Student: A loop tyrosine with acidic neighbours sits in this site on a bacterial DUF433 domain-containing protein. The binder is an antibody Fv, numbered sequentially along each chain.

Target: MTKSNPLFSRITIDTKVMLGKPTIRGMRITVEQILKSLSAGISQQDLLDEYPELEAEDFQAVFAYVAALVEEEQVFPIQVSA

Starting design: VH: QVQLQESGPGLVKPSETLSLTCTVSGFSISGAYWHWVRQAPGKGLEWLGVIIDGDITEYNTPFTSRLTISVDTSKNQFSLKLSSVTAADTAVYYCARSLFTSLSHWGQGTLVTVSS VL: EIVLTQSPDFQSVTPKEKVTITCRASQSVGKHLHWYQQKPDQSPKLLIKHASKLESGIPSRFSGSGSGTDFTLTINSLEAEDAATYYCQQDKSPIWTFGQGTKLEIK

Predicted structure:
């Protein structure tokens, strides 16, 4: 995706770190974990407080990365239960 | 307010499997790191391992062949199985949560005794 | 494996004194060092994260310092309720480890 977006340099893939899942700047924090934490109601500020090495730009990088993934894939219909 | 509670048998026979469950309330089991830590009577804390999002596991080296940590998201629980136990596995077992790095929330602990 | 060695193993202290506990790592952990307090028959409680950041709700008489391999937990003006065992813990390695513990007792 997008070798020209400088935010993507914050997204790292290393098979020796977190089973090769996308991580934040080589830290043992996955993009997946950030997104799941947010969806569970943990705020960005709470995550920053829990890991001071995180930066606000890391969250921008996560969102840009996932937005690029969604843009490249066919969007599947989301099933909503009544 | 996040709460963790260990449950399982307090007595296990040698060579059998120690099995514990941690029930999480006040927080979805998704989005955090779920740990097991133990403490033998009169001894220090020993980290056993972690499961992240149901599939990433790291186990402390002495336990890699005997330890399994798993998640049941539908019950908001994670579990520990430690096979082939001996008296050396007698300890208080804690479940704990970290967001990334430090263990911010702990269960009350449950004593498991390995004895014939 | 990163081994954490605490000093002292045991210390008898008087209220209102300053107490210093050290933790030495066998290799650099940067700031990935955390401190816990465990009172008898209780679960551990997080005090200090990332070497020096005080956890919410922890009294300001607790402080932490250090980076790399040498770390210090300080209790300024000790209180009777601080009698406990203190552990350091690192998460720099995928395999997390604790120090052996430092027990503080009140004279």
């Amino acid at each position: 995706m997008t070798k020209s977006n400088p935010l993507f340099s914050r997204i790292t893939i290393d098979t020796k770190v977190m089973l090769g899942k996308p991580t934040i700047r080589g830290m043992r924090i996955t993009v997946e974990q950030i997104l799941k934490s947010l969806s569970a109601g943990i705020s960005q500020q709470d995550l920053l407080d829990e890991y001071p090495e995180l930066e606000a730009e890391d969250f921008q990088a996560v969102f840009a990365y996932v937005a690029a993934l969604v843009e490249e894939e066919q969007v599947f219909p989301i099933q909503v239960s009544a | 307010q996040v709460q963790l509670q260990e449950s399982g048998p307090g007595l296990v026979k040698p060579s059998e499997t120690l099995s514990l469950t941690c029930t999480v309330s006040g927080f979805s089991i998704s989005g955090a790191y779920w740990h097991w830590v133990r403490q033998a009577p009169g001894k220090g804390l020993e980290w056993l391992g972690v499961i992240i999002d149901g599939d990433i596991t790291e186990y402390n080296t002495p336990f890699t062949s005997r330890l399994t940590i798993s998640v049941d998201t539908s019950k908001n629980q994670f579990s520990l199985k430690l096979s082939s136990v001996t008296a050396a596995d007698t300890a208080v077992y804690y479940c704990a949560r970290s967001l990334f790095t430090s263990l911010s929330h702990w269960g009350q602990g449950t004593l498991v005794t390995v004895s014939s | 494996e990163i081994v954490l060695t605490q000093s002292p193993d045991f210390q008898s202290v008087t209220p209102k004194e300053k107490v210093t506990i050290t933790c030495r790592a066998s290799q650099s952990v940067g700031k990935h060092l955390h401190w816990y307090q465990q009172k008898p028959d209780q679960s551990p409680k997080l005090l200090i994260k990332h070497a020096s950041k005080l956890e919410s709700g922890i009294p300001s008489r607790f402080s932490g310092s250090g980076s790399g391999t040498d770390f210090t937990l300080t209790i300024n003006s000790l209180e009777a309720e601080d009698a406990a065992t203190y552990y350091c813990q690192q998460d720099k390695s995928p395999i997390w480890t604790f120090g052996q513990g430092t027990k503080l007792e009140i004279k």

How are its mutants judged?

Tutor: Every structure and outcome comes from computation, not from laboratory measurement.

Student: What happens with heavy D53→V and L99→H?

Tutor: Predicted binding is about the same, so the starting design stays. Valine removes a like charge near target E32 but only grazes K36, where aspartate packs. Histidine keeps leucine's contact with target E50 and adds I42.

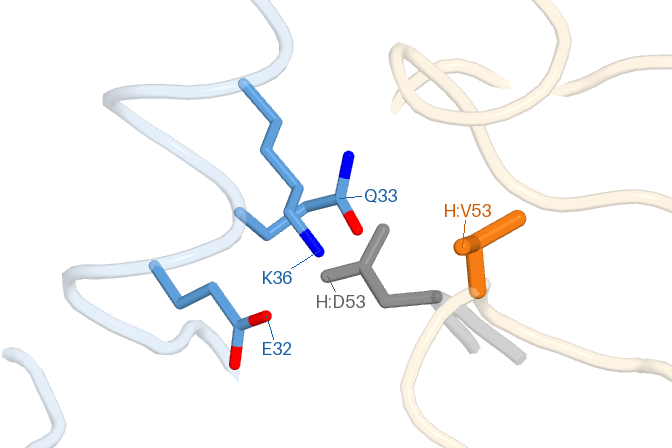
Heavy D53→V near target E32, Q33 and K36, with the old side chain gray, the new orange and target residues blue. Here and below, any dashes link polar atoms that lie close in one sampled model; the discussion ignores those that don't recur across predictions.

Student: And heavy E58→F?

Tutor: This mutant is predicted to bind more tightly and becomes the best design so far. A salt bridge with target R28 gives way to hydrophobic packing on M18. R28 now hydrogen-bonds to the backbone of light D91, K92 and S93, which may compensate for its lost partner.

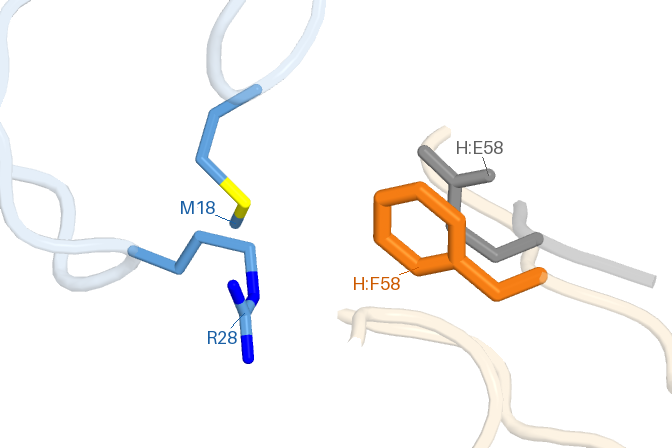
Heavy E58→F with target M18 and R28.

Student: What about light H32→R with P94→Y?

Tutor: The pair is predicted to bind more weakly. Tyrosine keeps proline's contact with target R28 and bonds to M18's backbone. Arginine bonds to target Y51, but loses histidine's hydrogen bond to E53 and brings positive charge near R28, a possible repulsion.

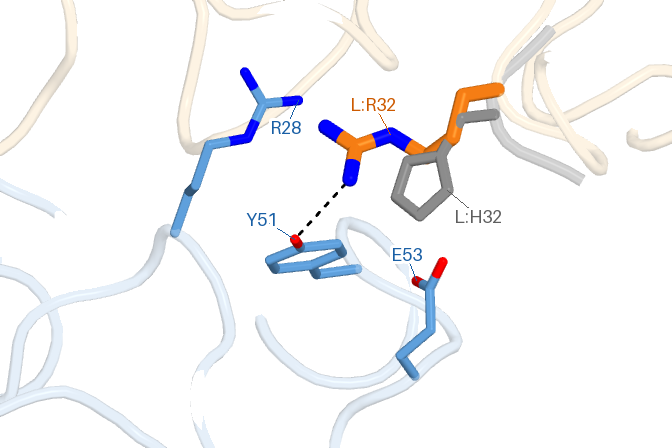
Light H32→R among target R28, Y51 and E53.

Student: Light D91→Y?

Tutor: Weaker binding is predicted. The backbone bond to target R28 survives, and the new ring meets Y51. It may displace other partners, since heavy F100 and light H32 lose their Y51 packing. Light K49's salt bridge to target E50 also goes.

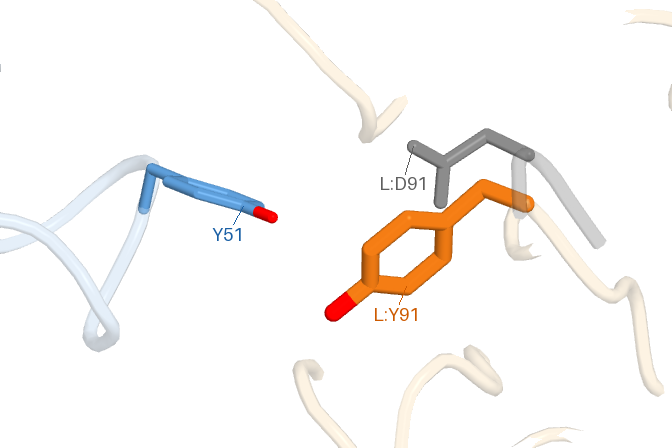
Light D91→Y beside target Y51.

Student: How does heavy F100→L fare?

Tutor: It is predicted to bind more tightly and is carried forward. Leucine touches target I29, L47 and Y51 just as phenylalanine does. Its smaller size may let neighbouring loops settle: the heavy S30 and G31 backbones gain bonds to target Q33, and light H32 reaches target P52.

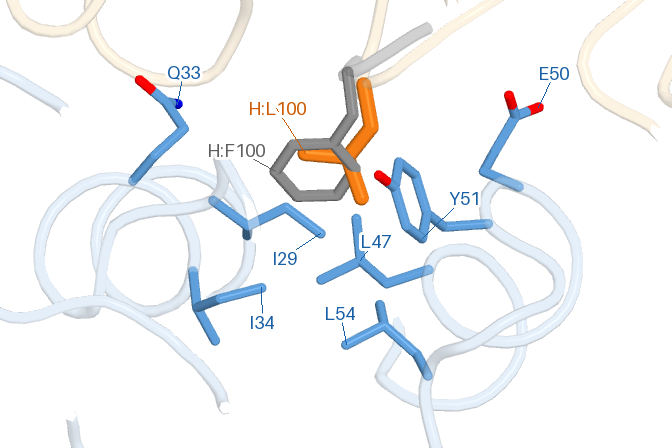
Heavy F100→L among target I29, L47 and Y51.

Student: Heavy D53→H with light H32→F?

Tutor: Predicted binding weakens. In the best design so far, heavy D53 forms a salt bridge with target K21, which histidine loses despite bonding to Q33. Phenylalanine cannot make light H32's hydrogen bond to target E53. Either loss could matter.

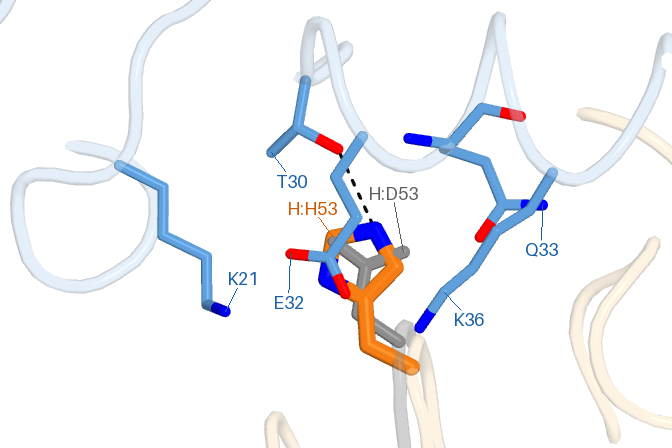
Heavy D53→H with target K21, T30, E32 and Q33.

Student: And heavy D53→H with light K49→Y?

Tutor: This mutant is predicted to bind far more weakly. Both positions give up salt bridges, to target K21 and E50 respectively, and tyrosine merely brushes D49 and E50. That suggests charge pairing matters, though neither mutation is isolated.

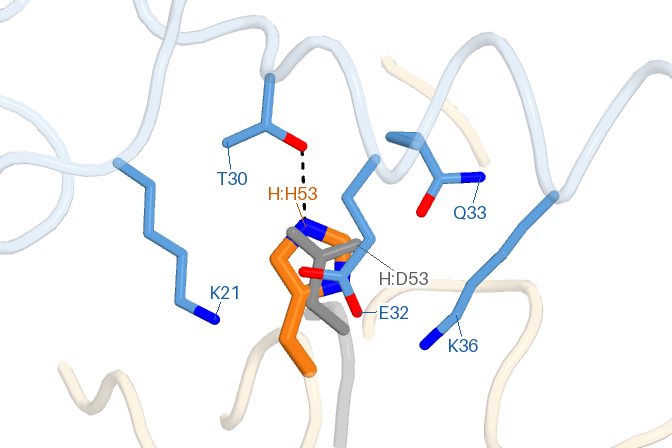
Heavy D53→H near target K21, T30, E32 and Q33.

Student: What of heavy I52→G with light K92→G?

Tutor: Much weaker binding is expected. Isoleucine's packing on target M18 disappears, as does light 92's backbone bond to target R28. Heavy D55 also loses its salt bridge to target K21. The glycines may leave these loops too flexible.

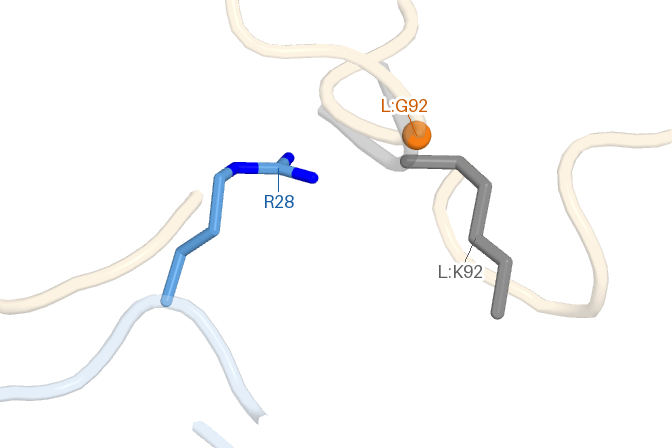
Light K92→G beside target R28.

Student: Heavy F27→M and L100→W?

Tutor: Together they are predicted to bind far more weakly. Methionine loses phenylalanine's hold on target A40 and I42. Tryptophan extends leucine's contacts to target I34, E50 and L54, yet heavy backbone bonds to target Q33 and S37 vanish, perhaps because its bulk shifts the fit.

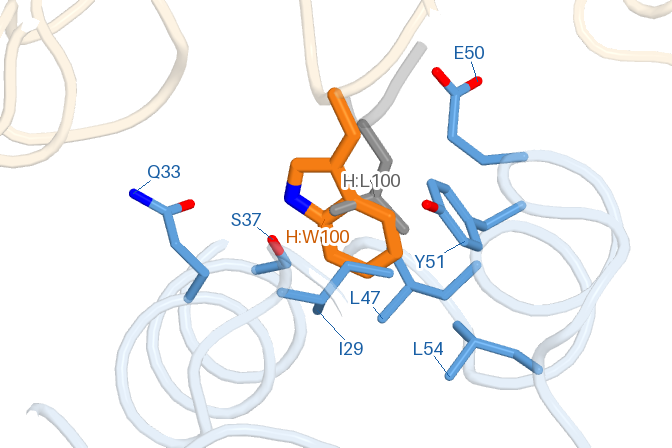
Heavy L100→W among target I29, L47, Y51 and L54.

Student: Heavy S30→T and L100→V?

Tutor: The prediction is weaker binding. Threonine loses serine's backbone bond to target Q33. Valine touches target E50 but no longer L47, so it may be too short. Light K49's salt bridge is lost too.

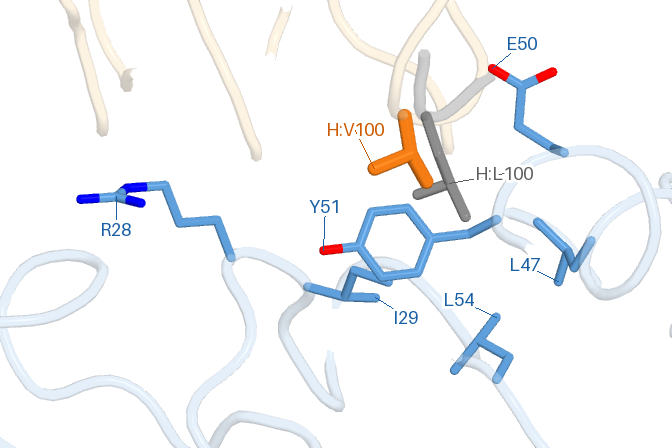
Heavy L100→V with target I29, L47, E50 and Y51.

Student: How about heavy I56→Y with light P94→Y?

Tutor: That mutant is expected to bind more weakly. The tyrosines add hydrogen bonds to the target backbone at L19 and M18 respectively. These may not repay losing isoleucine's packing on target K21, along with contacts elsewhere to Q33 and P52.

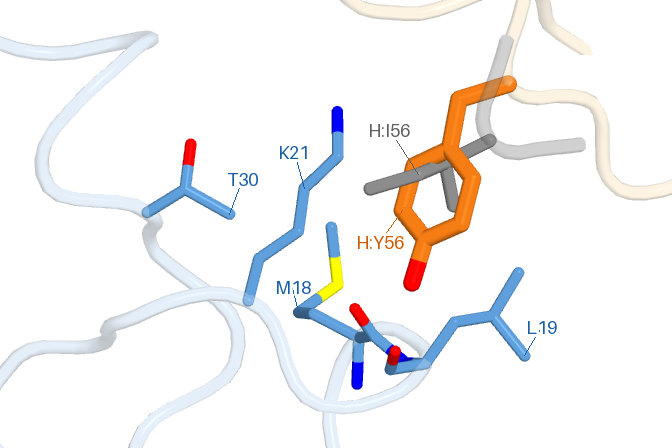
Heavy I56→Y near target M18, L19 and K21.

Student: Light H50→K?

Tutor: It is predicted to bind much more weakly. Lysine gains a salt bridge with target E53 but loses histidine's hydrogen bonds to the D49 and E50 backbones. Fitting this loop's shape seems more important here than matching its charge.

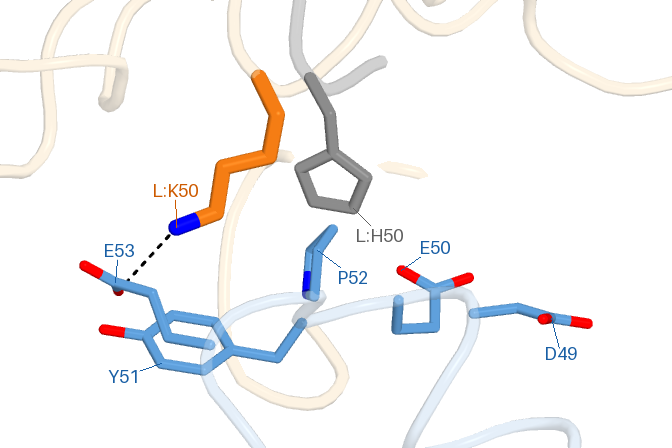
Light H50→K along target D49 through E53.

Student: Heavy S28→L?

Tutor: Predicted binding hardly changes, so serine stays. Leucine rests against target A40, which serine only skims, while light H32 loses contact with target P52.

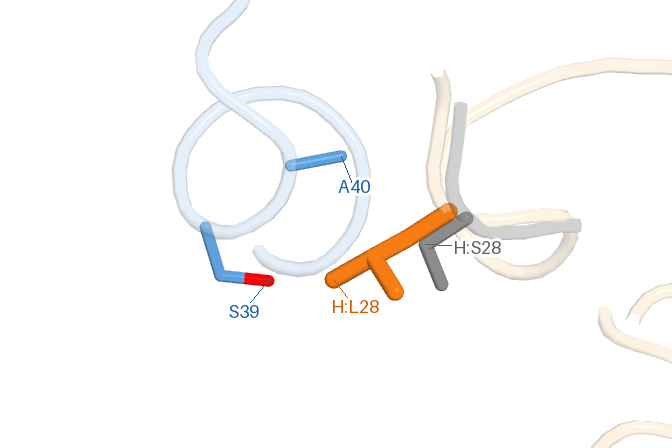
Heavy S28→L beside target S39 and A40.

Student: And heavy S28→I with G31→D?

Tutor: Far weaker binding is predicted. Isoleucine finds no lasting contact, and aspartate loses glycine's backbone bond to target S37. Heavy F27 and L100 also slip off target I42 and L47 respectively. A side chain at heavy 31 may crowd the target helix.

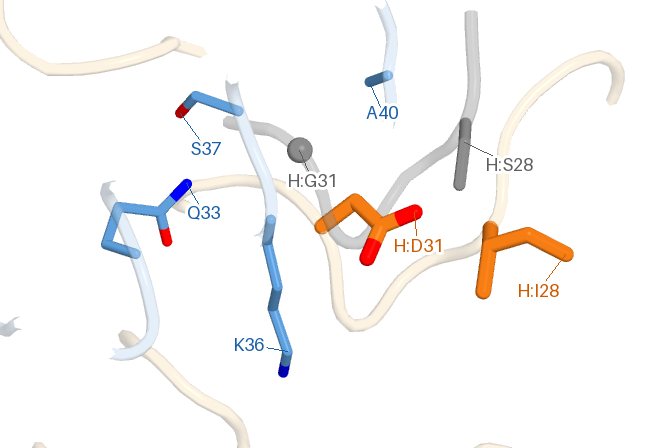
Heavy G31→D and S28→I near target Q33, K36, S37 and A40.

Student: Light K92→S?

Tutor: Modelled binding is essentially unchanged, and the mutation is not kept. The bond to target R28 uses the binder's backbone, which serine supplies too.

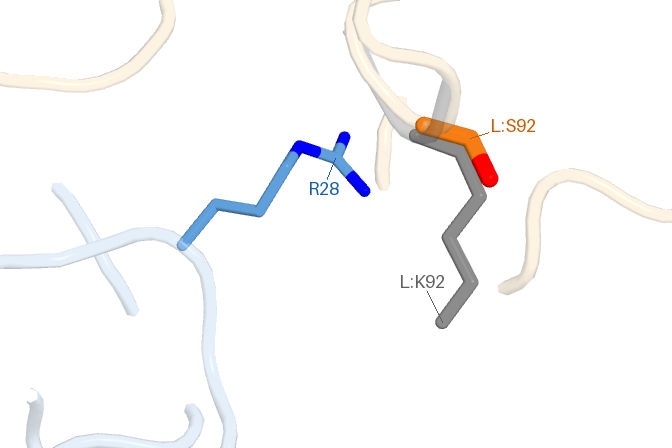
Light K92→S with target R28.

Student: What about heavy D53→Q and I56→F?

Tutor: They are predicted to bind more weakly. Glutamine keeps the hydrogen bond to target T30 but forfeits the K21 salt bridge. Phenylalanine retains isoleucine's partners, yet heavy I52 loses target M18, possibly through crowding.

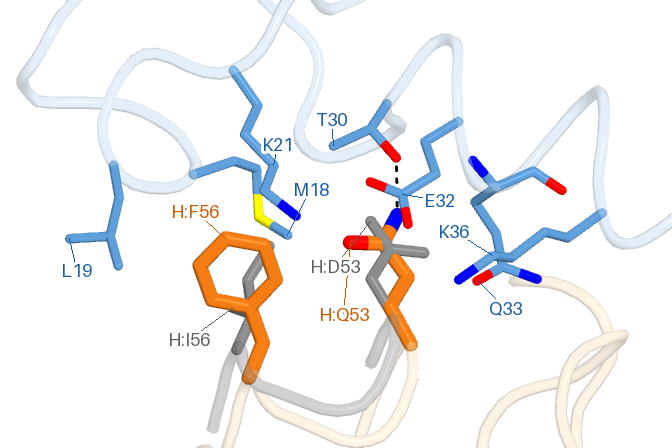
Heavy D53→Q and I56→F with target M18, L19, K21 and T30.

Student: Heavy Y33→Q with light K92→Y?

Tutor: This mutant is predicted to bind more tightly, and both mutations are kept. Heavy Q33 hydrogen-bonds to target Q33, where tyrosine only packs, and light Y92 preserves the backbone bond to target R28. Heavy T101 and S102 gain bonds to target E50, though some contacts elsewhere go. The new polar contacts may help, but neither mutation can be credited alone.

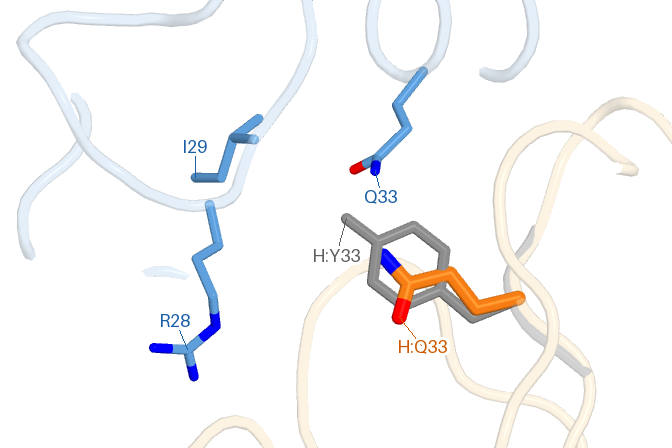
Heavy Y33→Q near target R28, I29 and Q33.

Student: Which design is best overall?

Tutor: The one carrying heavy Y33→Q, E58→F and F100→L with light K92→Y. It is predicted to bind far more tightly than the start, and its interface is modelled with confidence.

Final design: VH: QVQLQESGPGLVKPSETLSLTCTVSGFSISGAQWHWVRQAPGKGLEWLGVIIDGDITFYNTPFTSRLTISVDTSKNQFSLKLSSVTAADTAVYYCARSLLTSLSHWGQGTLVTVSS VL: EIVLTQSPDFQSVTPKEKVTITCRASQSVGKHLHWYQQKPDQSPKLLIKHASKLESGIPSRFSGSGSGTDFTLTINSLEAEDAATYYCQQDYSPIWTFGQGTKLEIK

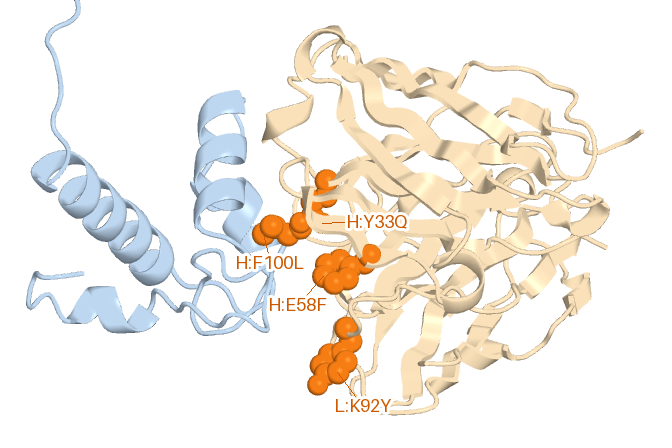
The final complex, with the target pale blue, the binder pale orange and side chains that differ from the start as orange spheres.

Student: So what does this target want from a binder?

Tutor: The predictions favor well-sized hydrophobic side chains: leucine at heavy 100 against target I29, L47 and Y51, and phenylalanine at heavy 58 against target M18. They also favor light H50 bonding to the backbone of the target's acidic loop, and the backbone of light 91 to 93 holding target R28.

Paired mutations give less certain support to heavy D53 and light K49 as charge partners for target K21 and E50, and to hydrogen bonding from heavy Q33 and light H32. The same goes for packing by heavy F27, I52 and I56, and for glycine at heavy 31.

The predictions argue against extra bulk around target Y51, lysine at light 50, arginine near target R28, and glycine in place of residues that make contacts. They often disfavor a new contact when it comes at the expense of established ones.